Side-chain changes in a nanobody designed against a polyketide cyclase

The target was a polyketide cyclase from Streptomycetaceae: MWNHEVSAEGAVSVSAVWERYVDLATWPQWNPGTTKVELKGPFASGTEGVITNGYGEVPFTLTAVVDQQSFVMESPVNETVLLRTSCRVEAAGDGARITHRVELDGAGAEELGNQMGETLSKNLTDGVTTLSAAG

The starting binder was a 121-residue nanobody: QVQLQESGGGLVQPGGSLRLSCAASGFTFSGYVSSWVRQAPGEGREWVSSINESLRTIWYADSVKGRFTIARDNVKNTLYLLMDSLKSDDTAVYYCAKTLVLGNYPGEPYWGQGTQVTVSS

In silico complex, binder last:
């Protein structure tokens, strides 16, 4: 229902960006608000995990992983709204383009997205900017 | 026009108990994370406890685990912090906070005004 997408390009390799996605210890460095991420298995479709932020723990599931290319994760927001986050990297010139997208799906998603839109946009932009600048 | 209002602070002797309340109004969505956060004189804010309203999960900081209990009365839309076995280290202004947490994207919290808890040593 509600979505927002941002991109950044930089002189980074696709593999370097992918390694930061897969290395959960790096997530606090590029995923604002996150203090820790844990997975209960491999970085693969179906694996469940937990993100810790300053206000508690948030469960998520990796719902799609395409090696060296993209992943999707989903988290419940409340009883009716689901957050879907997609992160992808692709070759662009001598470097890469990094694209992060969030979708809110379910009853009340549009109102929630409108309320949170500036925060989501800033966090997504900070994330792709950080990943595209890392060499 | 959301509002949070804390009450129940005061002066207490070590080993004593207090119950803090945080009355909430104007919140129209479910799924907020409700939290207690404290700030001692000259210190930064320290997270104490949270409850996720929709997922019904509760967390405590190690420093208060076993002594403090977070609870919520859905009918009164009131958050509580039951504090037992109080120590001088618990002296602080206690704030309640509510924030929307969208997966890994916490929003800016709404804060109350705080209530002073003083544990005399």
């Amino acid at each position: 229902m509600w979505n927002h997408e941002v991109s950044a390009e930089g002189a980074v390799s696709v593999s370097a960006v992918w390694e930061r996605y897969v290395d959960l210890a790096t997530w606090p460095q590029w995923n604002p608000g996150t203090t820790k991420v844990e997975l209960k298995g491999p970085f693969a479709s179906g694996t469940e995990g937990v993100i810790t932020n300053g206000y508690g723990e948030v469960p998520f599931t990796l719902t799609a992983v395409v090696d060296q290319q993209s992943f999707v994760m989903e988290s419940p927001v409340n009883e009716t709204v689901l957050l879907r986050t997609s992160c992808r990297v692709e070759a662009a010139g001598d470097g890469a383009r990094i694209t992060h997208r969030v979708e809110l799906d379910g009853a009340g998603a549009e109102e929630l997205g409108n309320q949170m839109g500036e925060t989501l946009s800033k966090n997504l932009t900070d994330g792709v900017t950080t990943l595209s600048a890392a060499g | 026009q959301v509002q949070l209002q804390e009450s129940g602070g005061g002066l207490v002797q070590p080993g004593g108990s207090l119950r803090l309340s945080c009355a909430a109004s104007g919140f129209t969505f479910s799924g907020y994370v409700s939290s207690w956060v404290r700030q001692a004189p000259g210190e930064g804010r320290e997270w104490v406890s949270s409850i996720n309203e929709s997922l019904r999960t509760i967390w405590y900081a190690d420093s208060v685990k076993g002594r403090f209990t977070i609870a919520r009365d859905n009918v009164k839309n009131t958050l509580y912090l039951l504090m037992d076995s109080l120590k001088s280290d618990d002296t602080a202004v206690y704030y309640c906070a509510k924030t929307l947490v969208l997966g890994n994207y916490p929003g800016e919290p709404y804060w109350g005004q705080g209530t002073q808890v003083t544990v005399s040593s």

The site included a target loop carrying Tyr55, another carrying Val77 and Asn78, and a helical stretch from Glu111 to Leu124, with hydrophobic strand residues such as Leu83 and Val102 nearby. All three binding loops of the nanobody, CDR1 to CDR3, took part. Numbering runs sequentially along each chain and follows no antibody scheme. Every structure and binding effect described here was computed, not measured.

Each variant was built on the parent sequence, meaning the best design up to that point. Ser50→Glu changed a CDR2 serine that hydrogen-bonded to the backbone of target Tyr55. Should this mutation be made, the prediction ran, recognition of the target would deteriorate. The variant could not be placed reliably on the target, but a longer, charged side chain plausibly did not fit where the small hydroxyl had.

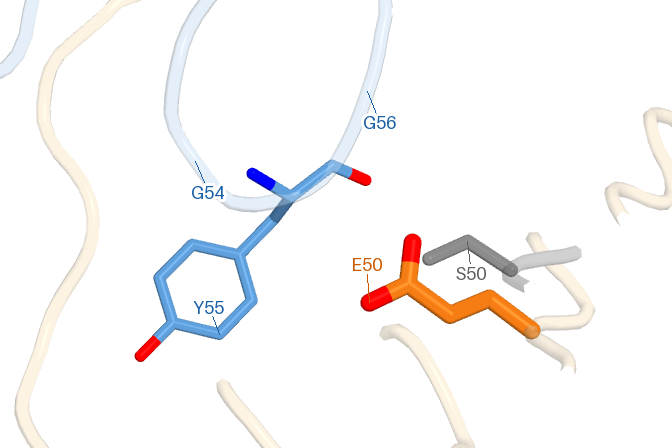
Ser50→Glu is shown near target Gly54, Tyr55 and Gly56, with the old side chain gray, the new one orange and target residues blue. Each close-up shows one of several predicted models, with close polar atoms joined by dashes; some don't hold up in repeat predictions, and the text doesn't count them.

Ser54→Trp replaced a CDR2 serine resting against target Asn78. Once it was made, the modelled interaction was about as strong as in the parent sequence, which was retained. The tryptophan also reached target Val77 and Glu79, while contacts elsewhere were both gained and lost. The position apparently had room for bulk without rewarding it.

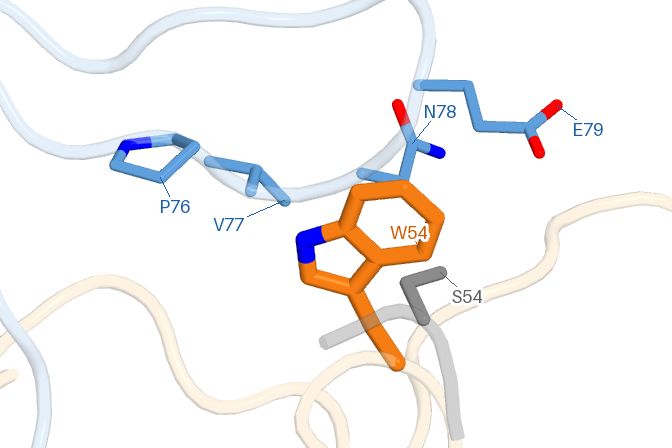
Ser54→Trp is shown with target Pro76, Val77, Asn78 and Glu79.

Gly31→Ala added a methyl group in CDR1, where the glycine only grazed target Val77 and Asn78. In the prediction, this mutant looked like an improvement, and it became the parent sequence. Ala31 lay against target Leu112 and binder Phe29 reached target Gln115, although binder Leu102 lost target Leu120. The methyl probably supplied useful hydrophobic contact and may also have steadied the loop.

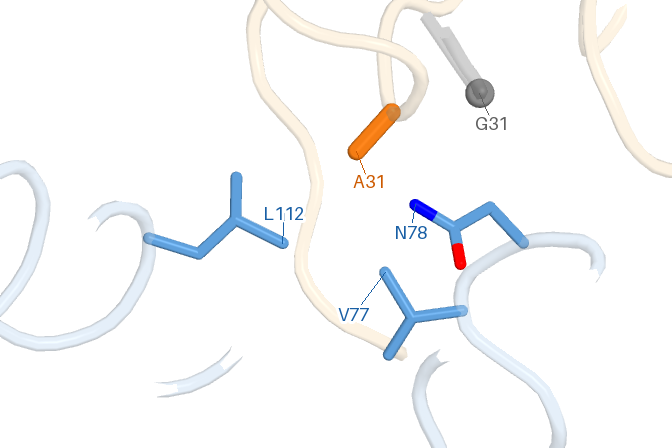
Gly31→Ala is shown with target Val77, Asn78 and Leu112.

Ser54→Trp + Gly103→Met + Tyr105→Phe changed the serine beside target Asn78 and two CDR3 residues. Gly103 lightly brushed target Asn53, Val58, Ser75, Val77 and Leu83, while Tyr105 sat against target Leu83, Val102, Leu120 and Asn123. The result was predicted to be a looser binder than the parent sequence. Trp54 met target Asn78 and Glu79, Met103 reached among target Ile51, Val58, Phe60, Met73 and Leu83, and Phe105 touched target Leu120, Asn123 and Leu124. The backbone hydrogen bond between binder Ser30 and target Asn78 disappeared. This variant alone could not show which mutation was responsible.

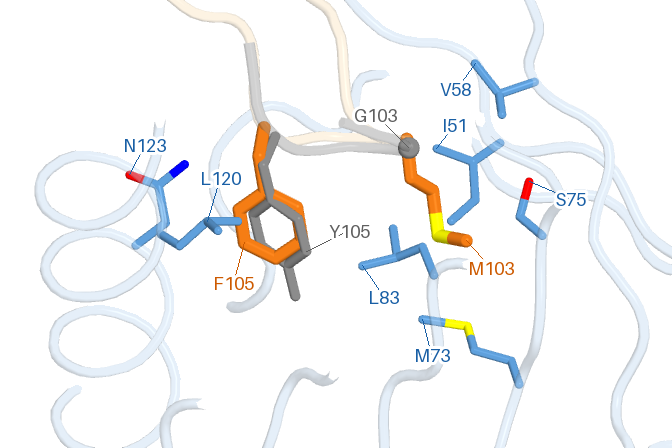
Tyr105→Phe and Gly103→Met are shown with target residues including Ile51, Met73, Leu83 and Leu120.

Ser34→Glu + Glu53→Leu + Ser54→Leu altered two binder residues with no steady target contact, in CDR1 and CDR2, along with the serine beside target Asn78. The variant behaved as a severely compromised binder in the prediction. Leu54 touched target Val77, Asn78 and Glu79, the other two still made no steady contact, and binder Ser30 lost its hydrogen bond. Since position 54 had tolerated tryptophan, the harm may have come from positions 34 or 53 altering the nanobody's own shape.

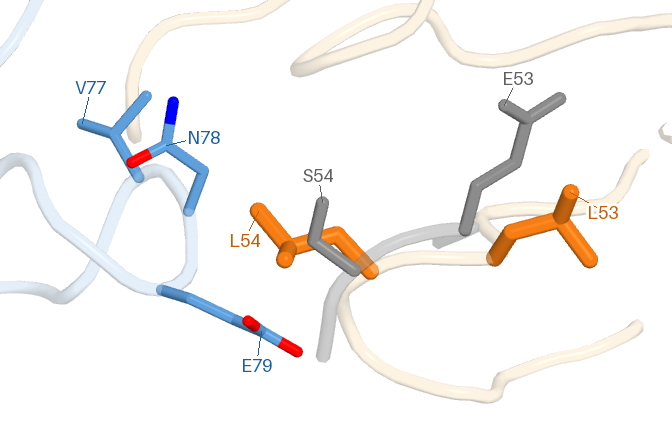
Ser54→Leu and Glu53→Leu are shown with target Val77, Asn78 and Glu79.

Gly103→Met, on its own, replaced the CDR3 glycine that skimmed target Val58, Leu83 and their neighbours. Once it was made, the computed interaction was badly undermined. The methionine contacted target Ile51, Met73, Ser75 and Leu83, with a backbone hydrogen bond to target Asn53. However, binder Ser30, Leu55 and Asn104 lost interactions with target Asn78, Pro76 and Ile51, respectively. Filling this space probably shifted the rest of the binder, a reminder that new contacts can cost more than they bring.

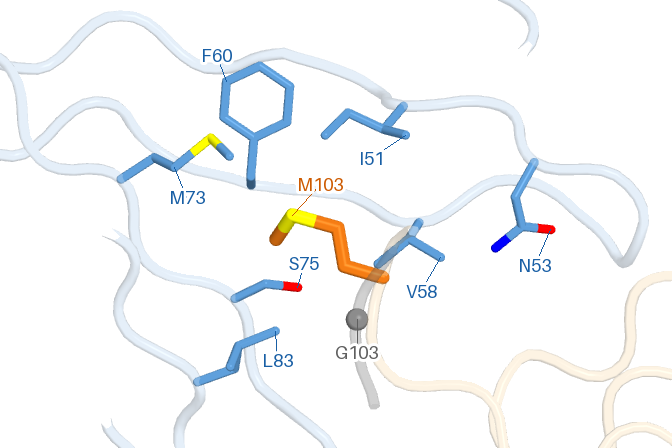
Gly103→Met is shown with target residues including Ile51, Asn53, Met73, Ser75 and Leu83.

Phe29→Leu + Ser54→Ala + Tyr105→Phe changed one residue in each CDR. Phe29 had touched target Glu111, Leu112 and Gln115, Ser54 target Asn78, and Tyr105 the target pocket around Leu83 and Leu120. With these mutations, recognition was expected to improve, and all three entered the parent sequence. Leu29 and Ala54 kept the same partners, while Phe105 added target Leu124. Such similar contacts did not identify the source of the gain.

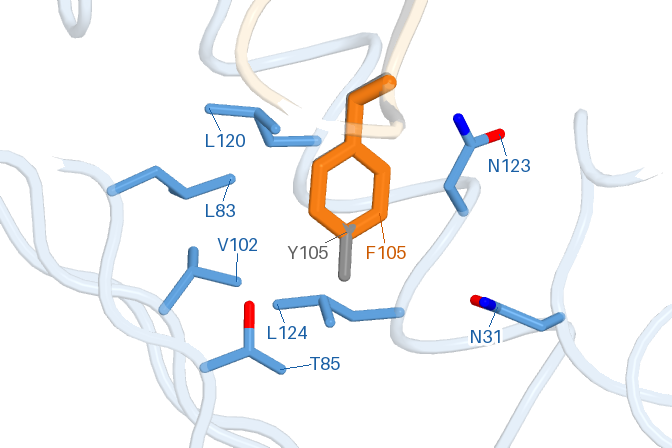
Tyr105→Phe is shown with target residues including Leu83, Val102, Leu120 and Leu124.

Gly103→Ser put a small polar side chain on the CDR3 glycine lying close to target Asn53, Val58 and Leu83. Once it was made, the predicted interaction was greatly weakened. The serine made only glancing contact with target Asn53 and Leu83, which did not explain the loss. Taken with methionine, it suggested that the loop needed either glycine's tiny size or its unusual backbone freedom.

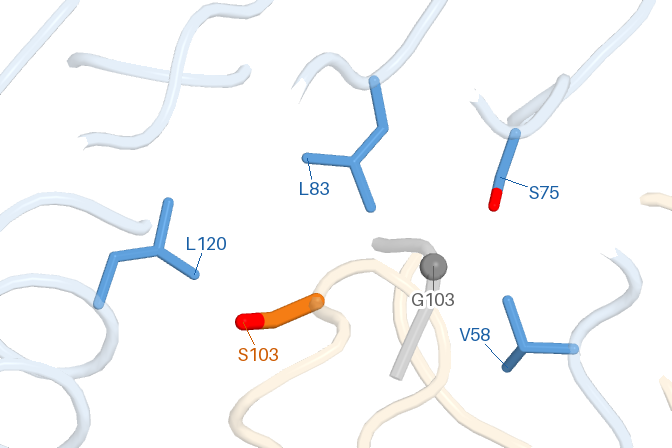
Gly103→Ser is shown with target Val58, Ser75, Leu83 and Leu120.

Leu29→Ile moved the branch point of the CDR1 side chain lying on target Glu111, Leu112 and Gln115. As modelled, the mutant looked like a step backward. Isoleucine kept the first two contacts but lost Gln115, so branching next to the backbone probably suited this helix surface less well.

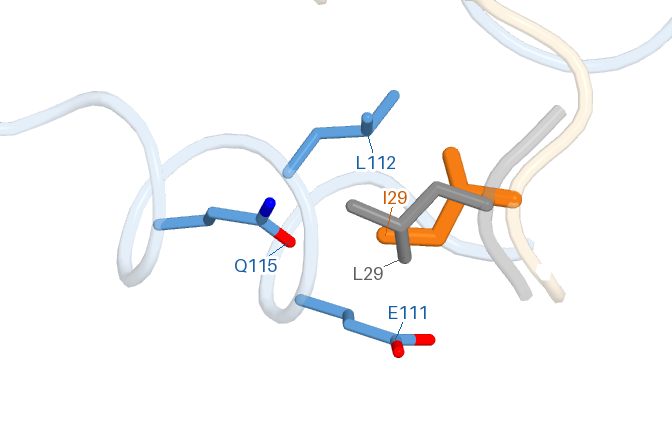
Leu29→Ile is shown with target Glu111, Leu112 and Gln115.

Ser50→Thr enlarged the CDR2 serine, which by now only brushed target Tyr55. The resulting nanobody was computed to bind more loosely than the parent sequence. Threonine pressed more fully against that tyrosine, so closer contact was evidently not enough. Together with the glutamate result, this suggested little room for anything larger than serine.

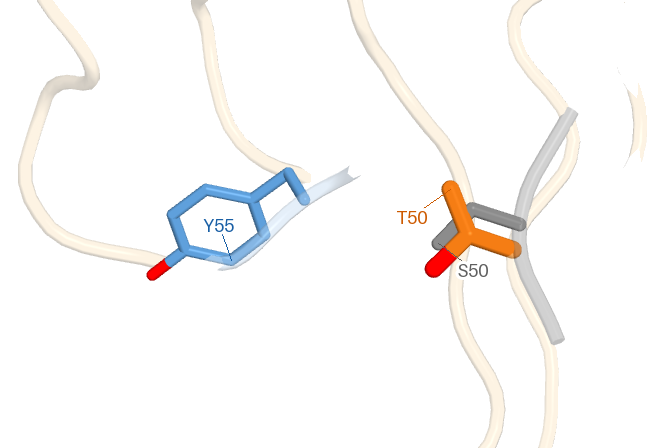
Ser50→Thr is shown with target Tyr55.

Gly107→Tyr placed an aromatic ring in CDR3, where glycine had scarcely met target Met116 and Thr119. The variant behaved as a much poorer binder in the calculation. No dependable bound arrangement emerged; the ring may have crowded the target helix or distorted the loop.

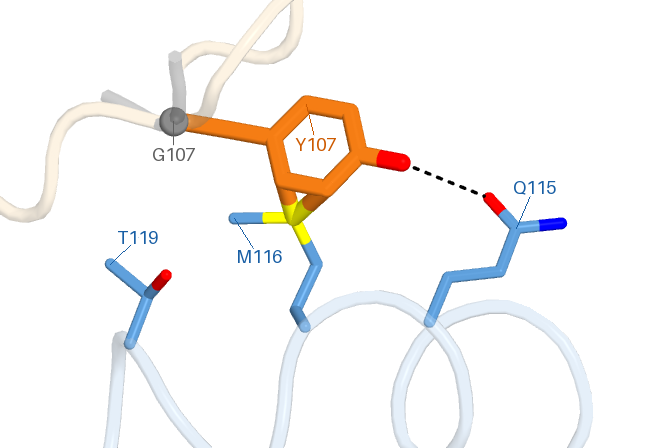
Gly107→Tyr is shown with target Gln115, Met116 and Thr119.

Phe105→Tyr restored the hydroxyl on the CDR3 ring seated among target Leu83, Val102, Leu120, Asn123 and Leu124. Recognition was predicted to continue essentially unaltered, and phenylalanine stayed. Tyrosine lost only the Leu124 contact. The pocket seemed to accept either ring, so the earlier three-mutation gain probably owed more to binder Leu29, Ala54 or both.

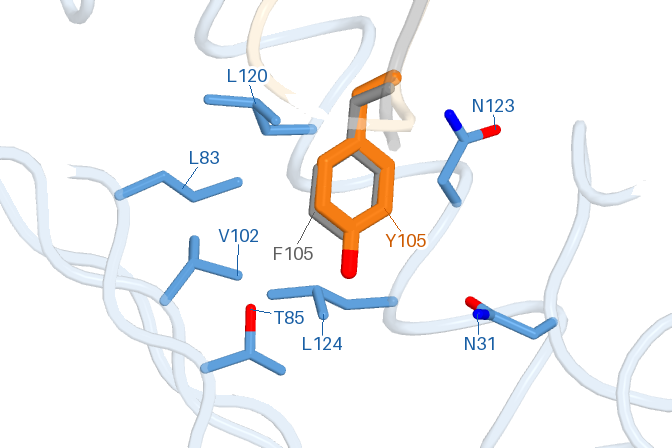
Phe105→Tyr is shown with target residues including Leu83, Val102, Asn123 and Leu124.

Asn104→Leu replaced a CDR3 asparagine that hydrogen-bonded to target Asn31 and leaned on target Ile51. Once it was made, the modelled interaction was severely undermined. The binder's placement became uncertain. Leucine is similar in size but its side chain cannot hydrogen-bond, making loss of the polar link the likely cause.

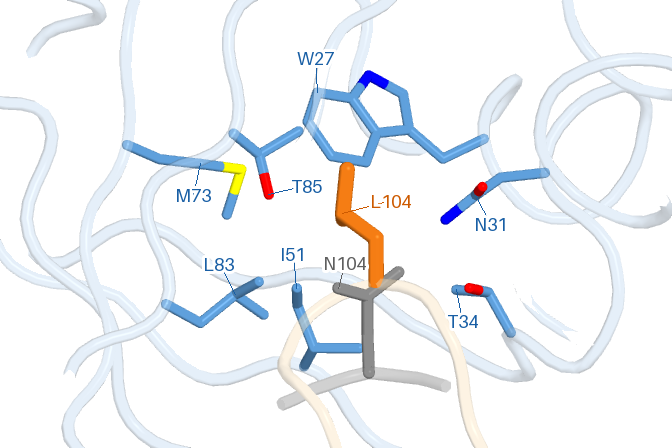
Asn104→Leu is shown with target residues including Trp27, Asn31, Thr34 and Ile51.

Ser35→Gly + Leu55→Arg + Leu102→Asp involved all three CDRs. Binder Ser35 had grazed target Tyr55, binder Leu55 had touched target Pro76, and binder Leu102 had nestled among target Val77, Leu104, Leu112 and Met116. This mutant looked like a long step backward in predicted binding. No trustworthy complex was obtained. Burying aspartate's charge in a hydrophobic patch was a plausible cause, though none of the mutations was tested alone.

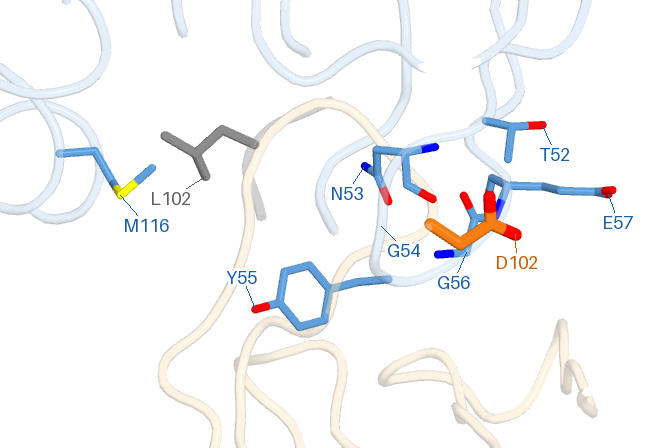
Leu102→Asp is shown with the variant laid onto the parent's pose, alongside target residues including Asn53, Tyr55 and Met116.

Pro106→Ile exchanged a CDR3 proline that rested on target Tyr55. The variant behaved as an improved binder in the prediction and was kept. Isoleucine contacted target Asn53 as well as Tyr55. Binder Asn104 gained a hydrogen bond to the backbone of target Pro32 while leaving target Ile51, and binder Leu102 traded target Leu112 for Leu120. Removing proline's constraint may have let the loop settle more favorably.

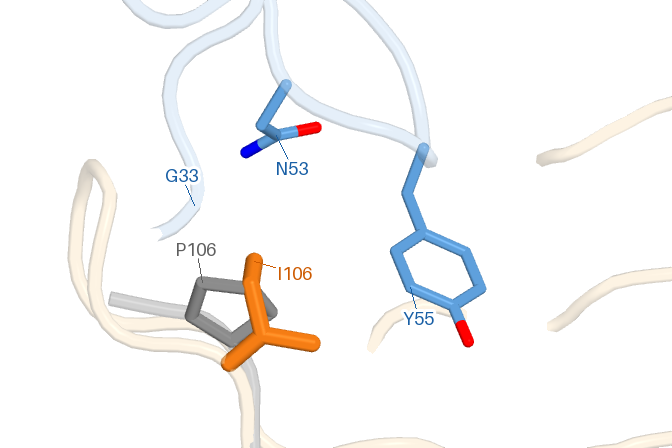
Pro106→Ile is shown with target Gly33, Asn53 and Tyr55.

The best design carried Phe29→Leu + Gly31→Ala + Ser54→Ala + Tyr105→Phe + Pro106→Ile. It had a confidently modelled interface and was predicted to bind far better than the starting nanobody. Its sequence was: QVQLQESGGGLVQPGGSLRLSCAASGFTLSAYVSSWVRQAPGEGREWVSSINEALRTIWYADSVKGRFTIARDNVKNTLYLLMDSLKSDDTAVYYCAKTLVLGNFIGEPYWGQGTQVTVSS

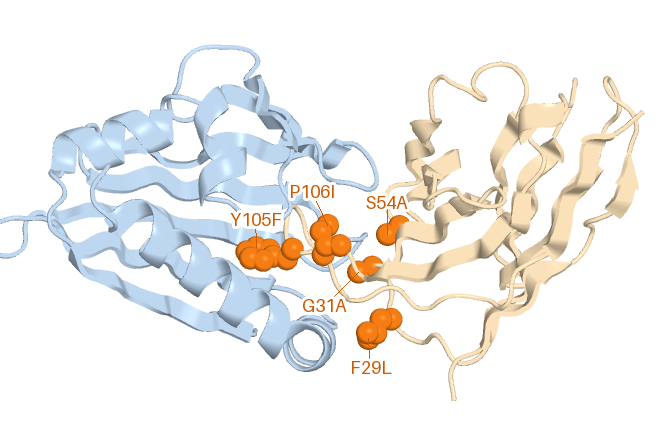
The whole final complex is shown with the target pale blue, the binder pale orange and side chains that differ from the start as orange spheres.

Against this target, the predictions favor a CDR3 that combines hydrophobic packing with a polar anchor. Binder Leu102 lies against target Val77, Leu104, Met116 and Leu120, and phenylalanine or tyrosine at 105 fills the pocket by target Leu83 and Val102. Asparagine at 104 bonds to target Asn31, and isoleucine is preferred to proline at 106, joining binder Val33, Ser35, Trp59 and Thr99 around target Tyr55. In CDR1, the predictions favor leucine at 29 and alanine at 31 against target Leu112, with binder Ser30 bonded to target Asn78. Binder position 54 appears tolerant of size.

They disfavor replacing binder Gly103 or Gly107, enlarging Ser50, using isoleucine at 29, removing the amide at 104 and, less certainly, putting a charge at 102.